# Designing a minibinder for the sugar 3,4-ketoisomerase QdtA cupin domain-containing protein

Target sequence: MNKYNKNLKLQSETSISDFQKSNIYSQISMLYVGKKHTDERGTITFNNDFDASQIKRIYTIENHSTDFIRGWQGHQIEQRWFACVKGSFQISVIKVDDFQHPSKNLEKKVFHLTDEHLTYLHIPAGCITAIQALEAGAKLLVLADYLLGEVQDEYRFPLEYFEAREKKNL

Starting binder: QSEFVRQTEQLIRDAREFIRELRQMQANGQDSEEVRNLIRQLEQFIEVKEAALRKYAAARSPAGRRAAQQ

A model of the two together, with the target as the first chain:
């Protein structure tokens, strides 16, 4: 490989590498963006980029109200995938550094899922989530790669632990 | 304006800027399947964020508030 080709390849890889360290890429890598098809029969929302063969458990979540935040909860070993099938949700994700004593200043990624597309948010192992419905009656489909009780790795932390919430007067 | 809207609009602007950089790489002879895939992923990311903004606006309108009470 001559030096001009090597220099071009290196510069291209460096630019892409810088992007791959960005906050936007960290969010994109967690999303499997779905599609929608509408015709005279109605509408199908679908996702052909998601490989469901690894899924062992499925359940849905419906929060009591839009004011309720379900979390922080997560796993060191189990992975999960969230899809909004009705309404919309805000989902906050933290990659935990130490599950026994998490740092308080960890980066929080915030996602919004809607029922417009069957988009899956991948929750990798080592992450915890806080889940808030943004519309009444919103439903979240949850997929997981472990059967219930197959591993004992569920972790929970108070919502205020990570300083993600701020008190406000109404 | 809400913090959600402001942060989401900033993410959209940043994604569009990176698409512009990737298209400049294509124009400079550095196109590849990886570059084209990144552009598609960024366009899909923008669509997801725009859908979230539309849902947020619809939920706060008078019609949206009435529908949420049904």
């Amino acid at each position: 490989m001559n030096k001009y080709n090597k220099n071009l390849k290196l510069q291209s890889e460096t630019s892409i590498s810088d992007f791959q360290k960005s906050n936007i890429y960290s969010q994109i890598s967690m999303l499997y963006v779905g599609k929608k098809h509408t015709d005279e029969r109605g509408t199908i929302t679908f996702n052909n980029d998601f490989d469901a063969s690894q899924i062992k458990r499925i359940y849905t979540i419906e929060n009591h109200s839009t004011d309720f935040i379900r979390g922080w909860q997560g796993h060191q070993i189990e992975q999960r995938w969230f899809a909004c099938v009705k309404g919309s949700f805000q989902i906050s994700v933290i990659k935990v550094d130490d599950f026994q004593h998490p740092s308080k200043n960890l980066e929080k990624k915030v996602f919004h899922l809607t029922d417009e597309h069957l988009t899956y948010l991948h929750i990798p192992a080592g992450c915890i989530t806080a889940i808030q419905a943004l519309e009444a009656g919103a439903k979240l489909l949850v997929l997981a790669d472990y059967l219930l009780g197959e591993v004992q790795d569920e972790y929970r932390f108070p919502l205020e632990y990570f300083e993600a919430r701020e008190k406000k007067n109404l | 304006q809400s913090e959600f809207v402001r942060q989401t609009e900033q993410l959209i602007r940043d994604a569009r800027e990176f698409i512009r950089e990737l298209r400049q790489m294509q124009a400079n002879g550095q196109d590849s399947e990886e570059v084209r895939n990144l552009i598609r992923q960024l366009e899909q990311f923008i669509e997801v964020k725009e859908a979230a903004l539309r849902k947020y606006a619809a939920a706060r309108s008078p019609a949206g508030r009435r529908a949420a009470q049904q």

All structures and binding outcomes described here come from computation, not from measurement.

## Round 1: F18Q/F45M

What happens when a phenylalanine is replaced in each of the binder's first two helices?

Prediction: F18Q/F45M is expected to hurt greatly. Binder F18 rests against target F19, and F45 against target I24, Q27, I28 and L31. The variant cannot be placed reliably, perhaps because it gives up hydrophobic surface. The starting binder remains the working design.

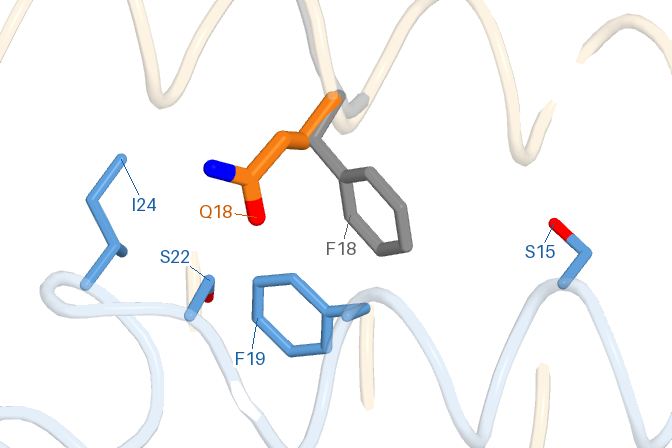
F18Q laid onto the earlier pose, with the old side chain gray, the new one orange and target S15, F19, S22 and I24 blue. Dashes in these pictures mark polar contacts in a single prediction; only those that persist from model to model count as bonds in the text.

## Round 2: V35I/A51R

How do two larger side chains fare in helix 2?

Prediction: V35I/A51R is expected to hurt. Binder V35 only grazes target I16, as A51 does target T114 and E116. The variant has no dependable pose, so its contacts cannot explain the setback.

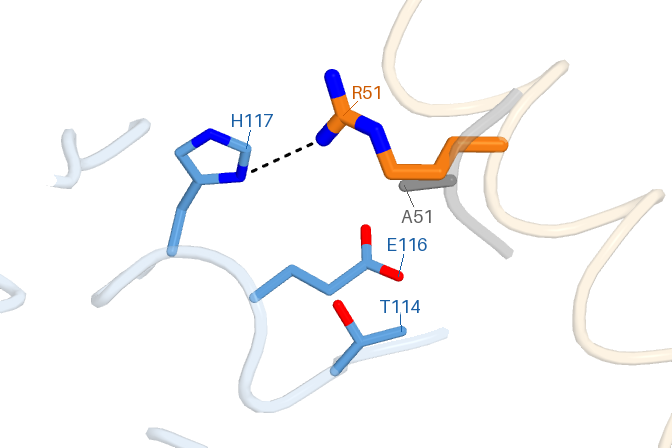
A51R beside target T114, E116 and H117.

## Round 3: F45L/A51L

What about two new leucines in helix 2?

Prediction: F45L/A51L is expected to help, and becomes the working design. Binder L45 keeps only target Q27 among the ring's former partners, while L51 reaches target E116. The binder shifts: its L11 meets target I24 and Q27, and its D14 hydrogen-bonds to target Q20, while its F18 and L38 leave target F19. The gain may come from this new seating, and neither swap can claim it alone.

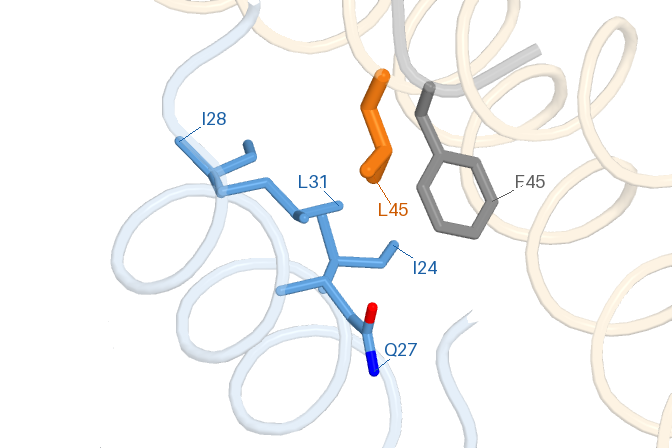
F45L with target I24, Q27, I28 and L31.

## Round 4: A68V

Does valine in helix 3 change anything?

Prediction: A68V is expected to make little difference and is not kept. Alanine brushes target A136, while valine sits against both it and target E135. This extra contact apparently adds little.

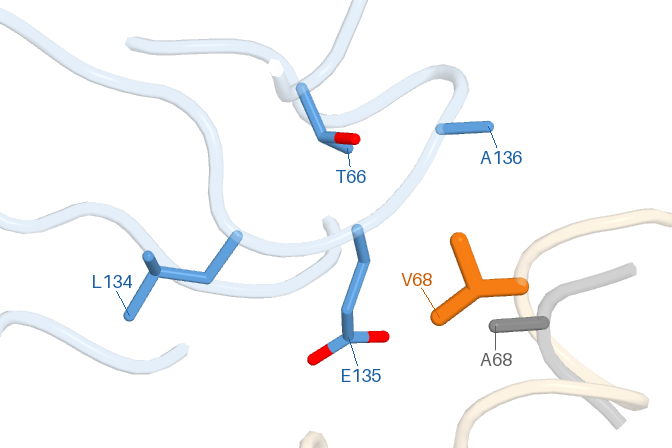
A68V near target L134, E135 and A136.

## Round 5: E21K

What does reversing a charge in helix 1 do?

Prediction: E21K is expected to hurt badly. Binder E21 lies against target T14 and hydrogen-bonds to target S15, including its backbone. Lysine's charged tip cannot accept hydrogen bonds as glutamate does, which may explain why no convincing pose emerges.

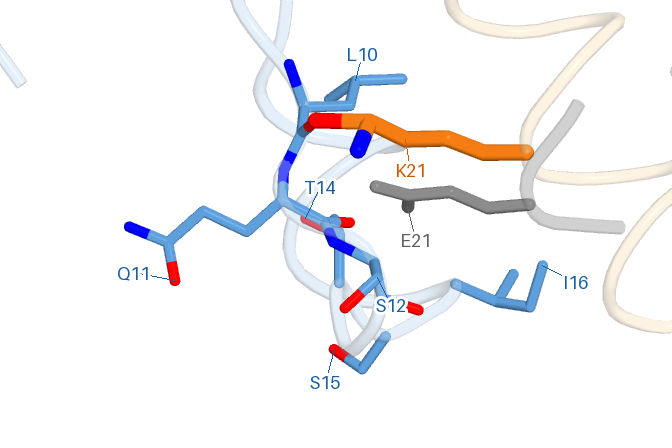
E21K near target T14, S15 and I16.

## Round 6: Q41I/K49T

How does helix 2 take to two beta-branched residues?

Prediction: Q41I/K49T is expected to hurt severely. Binder Q41 leans on target I28, and K49 hydrogen-bonds to target Q27. The variant's placement is uncertain. Branching near the backbone may suit this helix poorly, but the contacts cannot settle the cause.

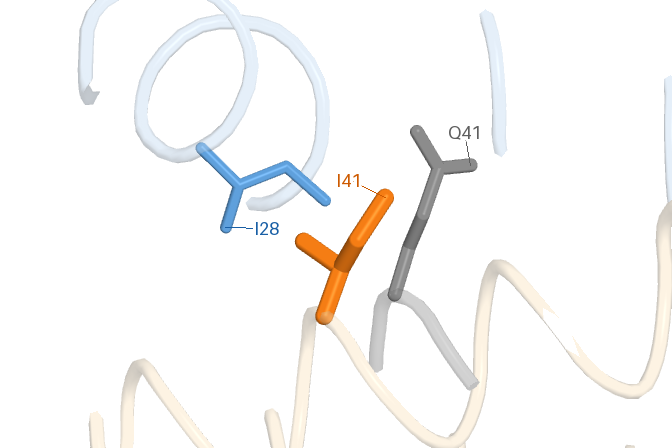
Q41I next to target I28.

## Round 7: Q7H

What if histidine replaces glutamine early in helix 1?

Prediction: Q7H is expected to be about neutral, so glutamine stays. Either side chain only skims target V110, leaving little to gain or lose in this pose.

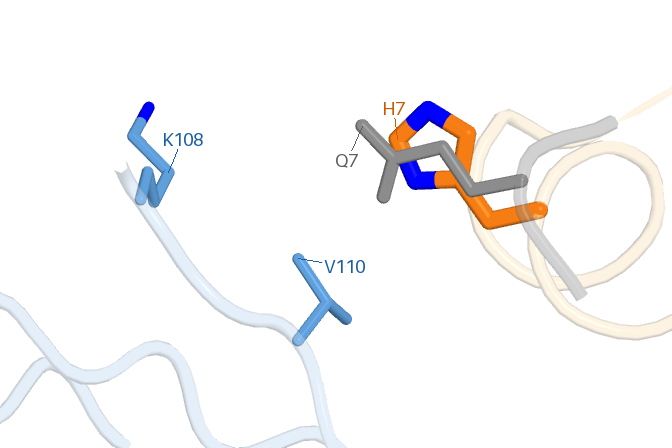
Q7H with target K108 and V110.

## Round 8: K49N

What comes of a shorter, neutral side chain at binder position 49?

Prediction: K49N is expected to help and joins the working design. Lysine's hydrogen bond to target Q27 gives way to a faint touch on target H112. Binder L11 also leaves target I24, and binder E17 leaves target I16. These losses do not explain the improvement.

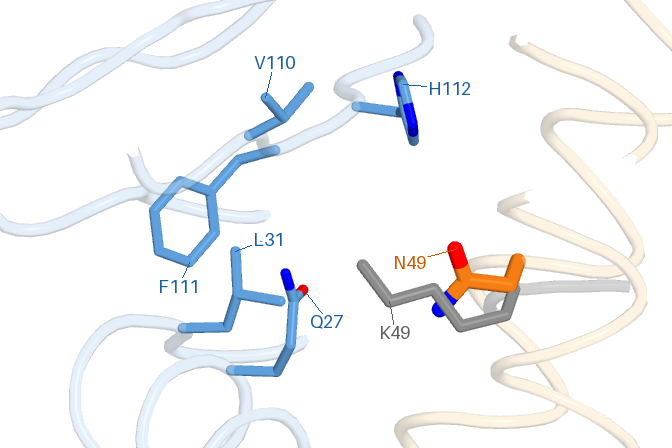
K49N among target Q27, L31 and H112.

## Round 9: D14R/L51Y

How do arginine in helix 1 and tyrosine in helix 2 fare together?

Prediction: D14R/L51Y is expected to hurt a great deal. Binder position 14 trades its hydrogen bond to target Q20 for contact with target I24, while Y51 adds target T114 to E116. The binder moves, and its F18 leaves target I24 and Y25 for F19. The bulkier pair may force a less favorable seating.

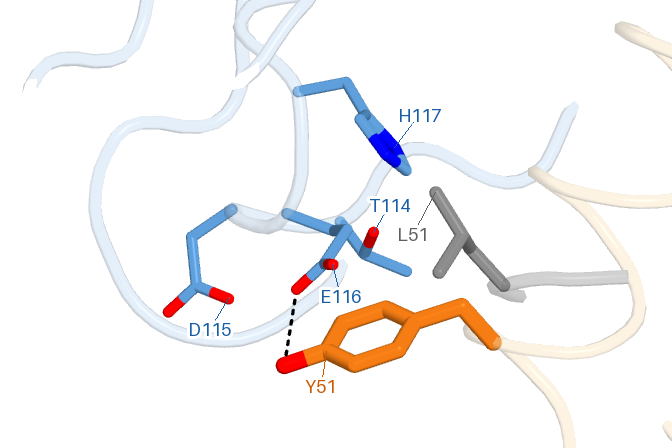
L51Y beside target T114, D115, E116 and H117.

## Round 10: L11N/K55S

What do small polar residues do at binder positions 11 and 55?

Prediction: L11N/K55S is expected to hurt. Binder N11 hydrogen-bonds to target Q27, where leucine lay against it. Binder S55 hydrogen-bonds to target E135 but gives up lysine's salt bridges to target D115 and E135, along with contact at G87 and T114. Serine is probably too short and neutral for this acidic patch, though either swap could be responsible.

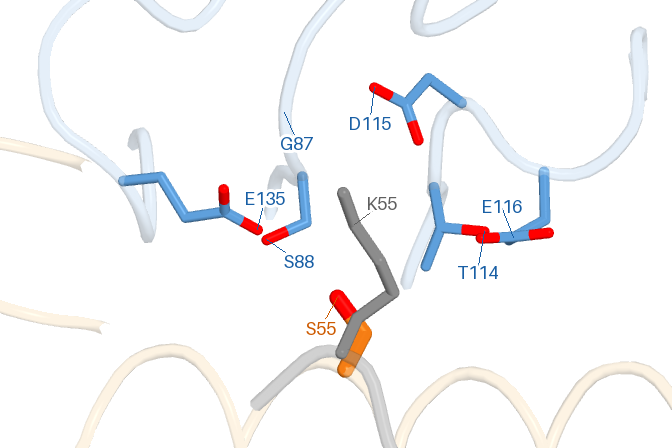
K55S with target G87, T114, D115 and E135.

## Round 11: N49K/A59R

What if lysine returns to position 49 and arginine enters late in helix 2?

Prediction: Together, N49K/A59R is expected to help, and both swaps carry forward. Binder K49 regains its hydrogen bond to target Q27. Where A59 touched target E135, R59 lies along target L134 and hydrogen-bonds to its backbone. Binder F4, L11 and E17 pick up target V110, I24 and I16, respectively. Only A59R separates this design from that of round 3, so the gain points to arginine, plausibly through its reach to the backbone.

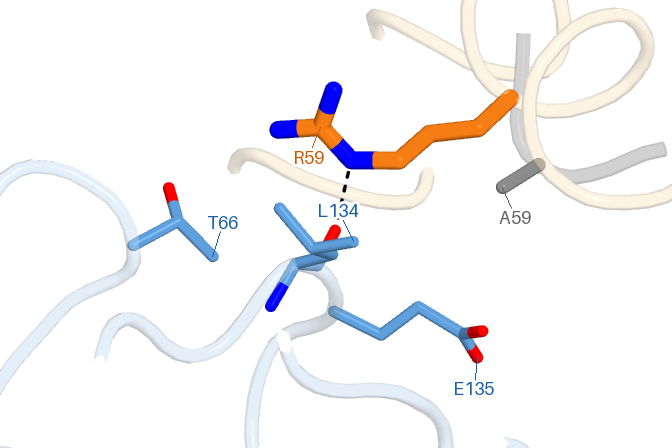
A59R near target T66, L134 and E135.

## Round 12: L38K/K49R/K55I

What follows from rearranging the positive charges on helix 2?

Prediction: L38K/K49R/K55I is expected to hurt. Binder K38 loses most of leucine's contact with target Y25, while R49 adds a hydrogen bond to the target Q27 backbone and reaches target L31. Binder I55 touches target T114 and E116 but cannot keep the salt bridges to D115 and E135. The losses may outweigh the gains, even with binder R59 now pairing with target D115.

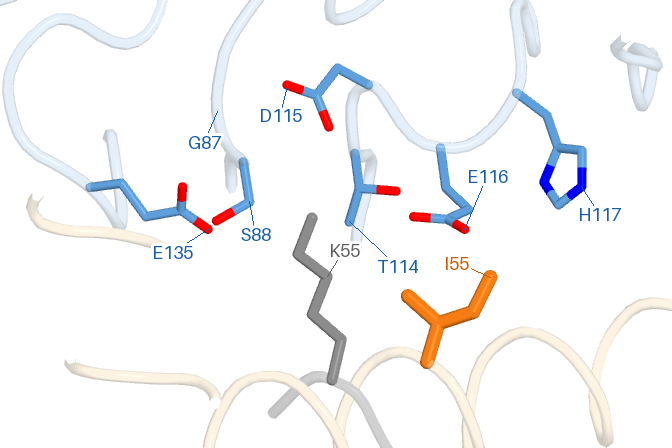
K55I among target T114, D115, E116 and E135.

## Round 13: F4H

How does a different ring fare at the start of helix 1?

Prediction: F4H is expected to hurt. Phenylalanine rests on target V110 and H112, whereas histidine keeps V110 but exchanges H112 for Q90. A salt bridge from binder E21 to target K21 also disappears. This strand surface seems to prefer the larger, less polar ring.

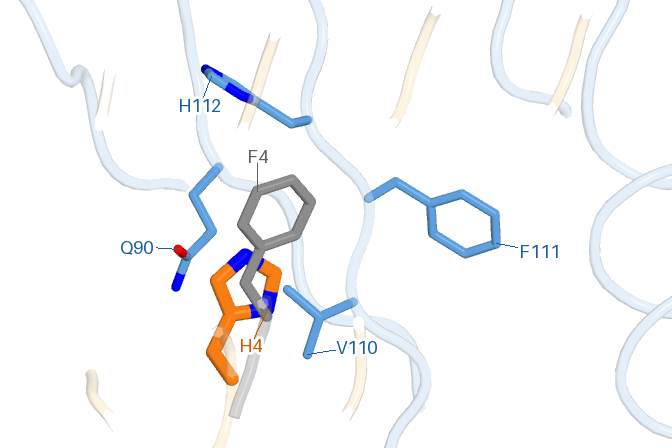
F4H with target Q90, V110 and H112.

## Round 14: L38F/L42F

What if two leucines in helix 2 become aromatic?

Prediction: L38F/L42F is expected to hurt sharply. The leucines contact target Y25 and I28. In the variant's shifted pose, F38 instead meets target A83, L118, T119 and Y120, and F42 meets target L141 and L143. Helix 1 loses contacts with target I16, Q20 and V110, suggesting that the rings together do not fit the earlier arrangement.

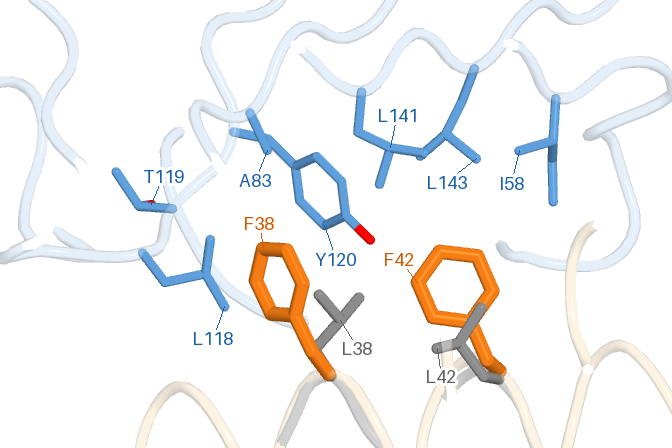
L38F/L42F, with the old binder laid onto the new pose, near target A83, L118, Y120, L141 and L143.

## Round 15: D14P/A15S/K55R

What do proline and serine in helix 1 do alongside arginine at position 55?

Prediction: D14P/A15S/K55R is expected to help, and the working design takes all three. Binder R55 keeps lysine's salt bridges to target D115 and E135, adds another to E116, and hydrogen-bonds to the target G87 backbone. Binder P14 still touches target Q20 without the hydrogen bond, and S15, like alanine, grazes target I24. Arginine's broad charged group is a plausible source of the gain, but it is not tested alone.

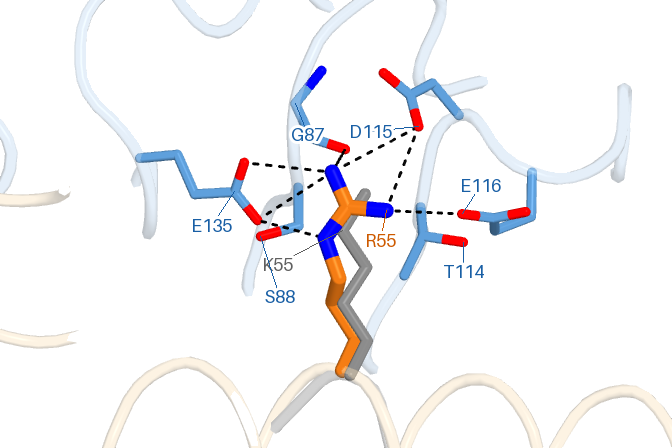
K55R with target G87, D115, E116 and E135.

## Round 16: K49L/Y56R

What happens when helix 2 loses a positive charge at position 49 and gains one at 56?

Prediction: K49L/Y56R is expected to hurt. Binder K49 hydrogen-bonds to target Q27 and Y56 rests on target H112, but neither replacement holds a lasting contact. Binder E3 and F4 also slip off target V110. Since round 8 shows the Q27 bond can be spared, losing tyrosine may matter more, although leucine could contribute.

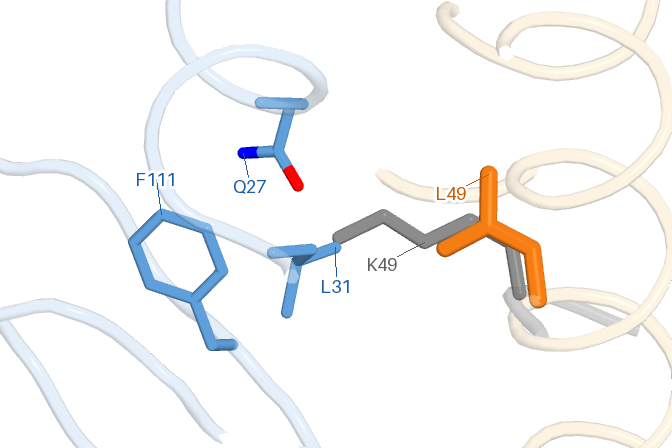
K49L near target Q27, L31 and F111.

## Round 17: Q7E/E34Q/L45F

How does phenylalanine fare back at position 45, with glutamine and glutamate exchanged at 7 and 34?

Prediction: Q7E/E34Q/L45F is expected to hurt. Binder F45 adds target L31 to Q27 and I28, and position 34 has no stable contact either way. Binder E7 loses glutamine's hydrogen bonds to the backbone of target K108 and V110, possibly because glutamate lacks a side-chain donor. Binder E3 and F4 leave target V110 too. The swaps' separate effects remain unknown.

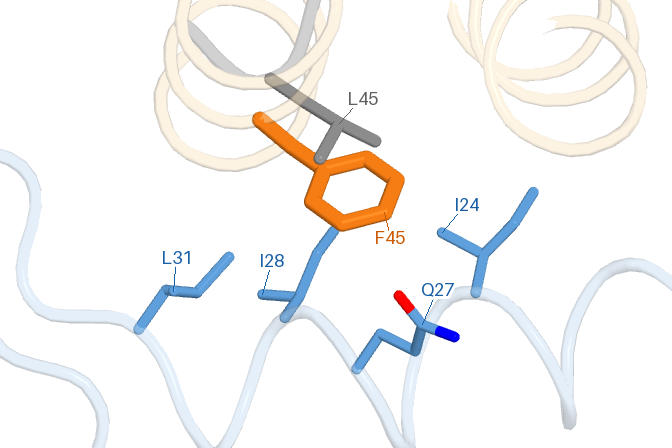
L45F beside target I24, Q27, I28 and L31.

## The resulting design: D14P/A15S/F45L/A51L/K55R/A59R

The working design from round 15 is the best overall. It is predicted to bind far better than the starting binder, with a confidently modelled interface.

Final binder: QSEFVRQTEQLIRPSREFIRELRQMQANGQDSEEVRNLIRQLEQLIEVKELALRRYAARRSPAGRRAAQQ

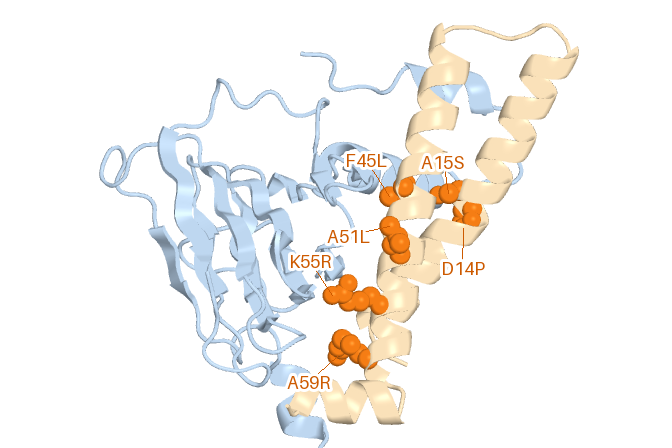
The whole final complex, with the target pale blue, the binder pale orange and side chains that differ from the start as orange spheres.

## What does this target want from a binder?

The predictions favor long, positive side chains late in binder helix 2. R55 engages the acidic target residues D115, E116 and E135, and R59 reaches the target L134 backbone. Both combinations that neutralize position 55 fare worse.

They also favor aromatic binder residues F4 and Y56 against target H112, with binder Q7 hydrogen-bonding to the target backbone at K108 and V110. Along the target's helical stretch from Q20 to I28, binder L11, F18, L38, Q41, L42 and L45 supply a largely hydrophobic face, while binder L51 meets the target loop at H117. Position 49 accepts lysine or asparagine, with asparagine ahead in their only direct comparison.

The clearest swaps to avoid are E21K and F4H, each unfavorable alone. Added bulk in L38F/L42F or D14R/L51Y shifts the pose and is expected to hurt greatly, and F18Q/F45M and Q41I/K49T leave no reliable pose. Extra contact alone does not ensure better predicted binding, so weigh each new contact against what the rest of the interface loses.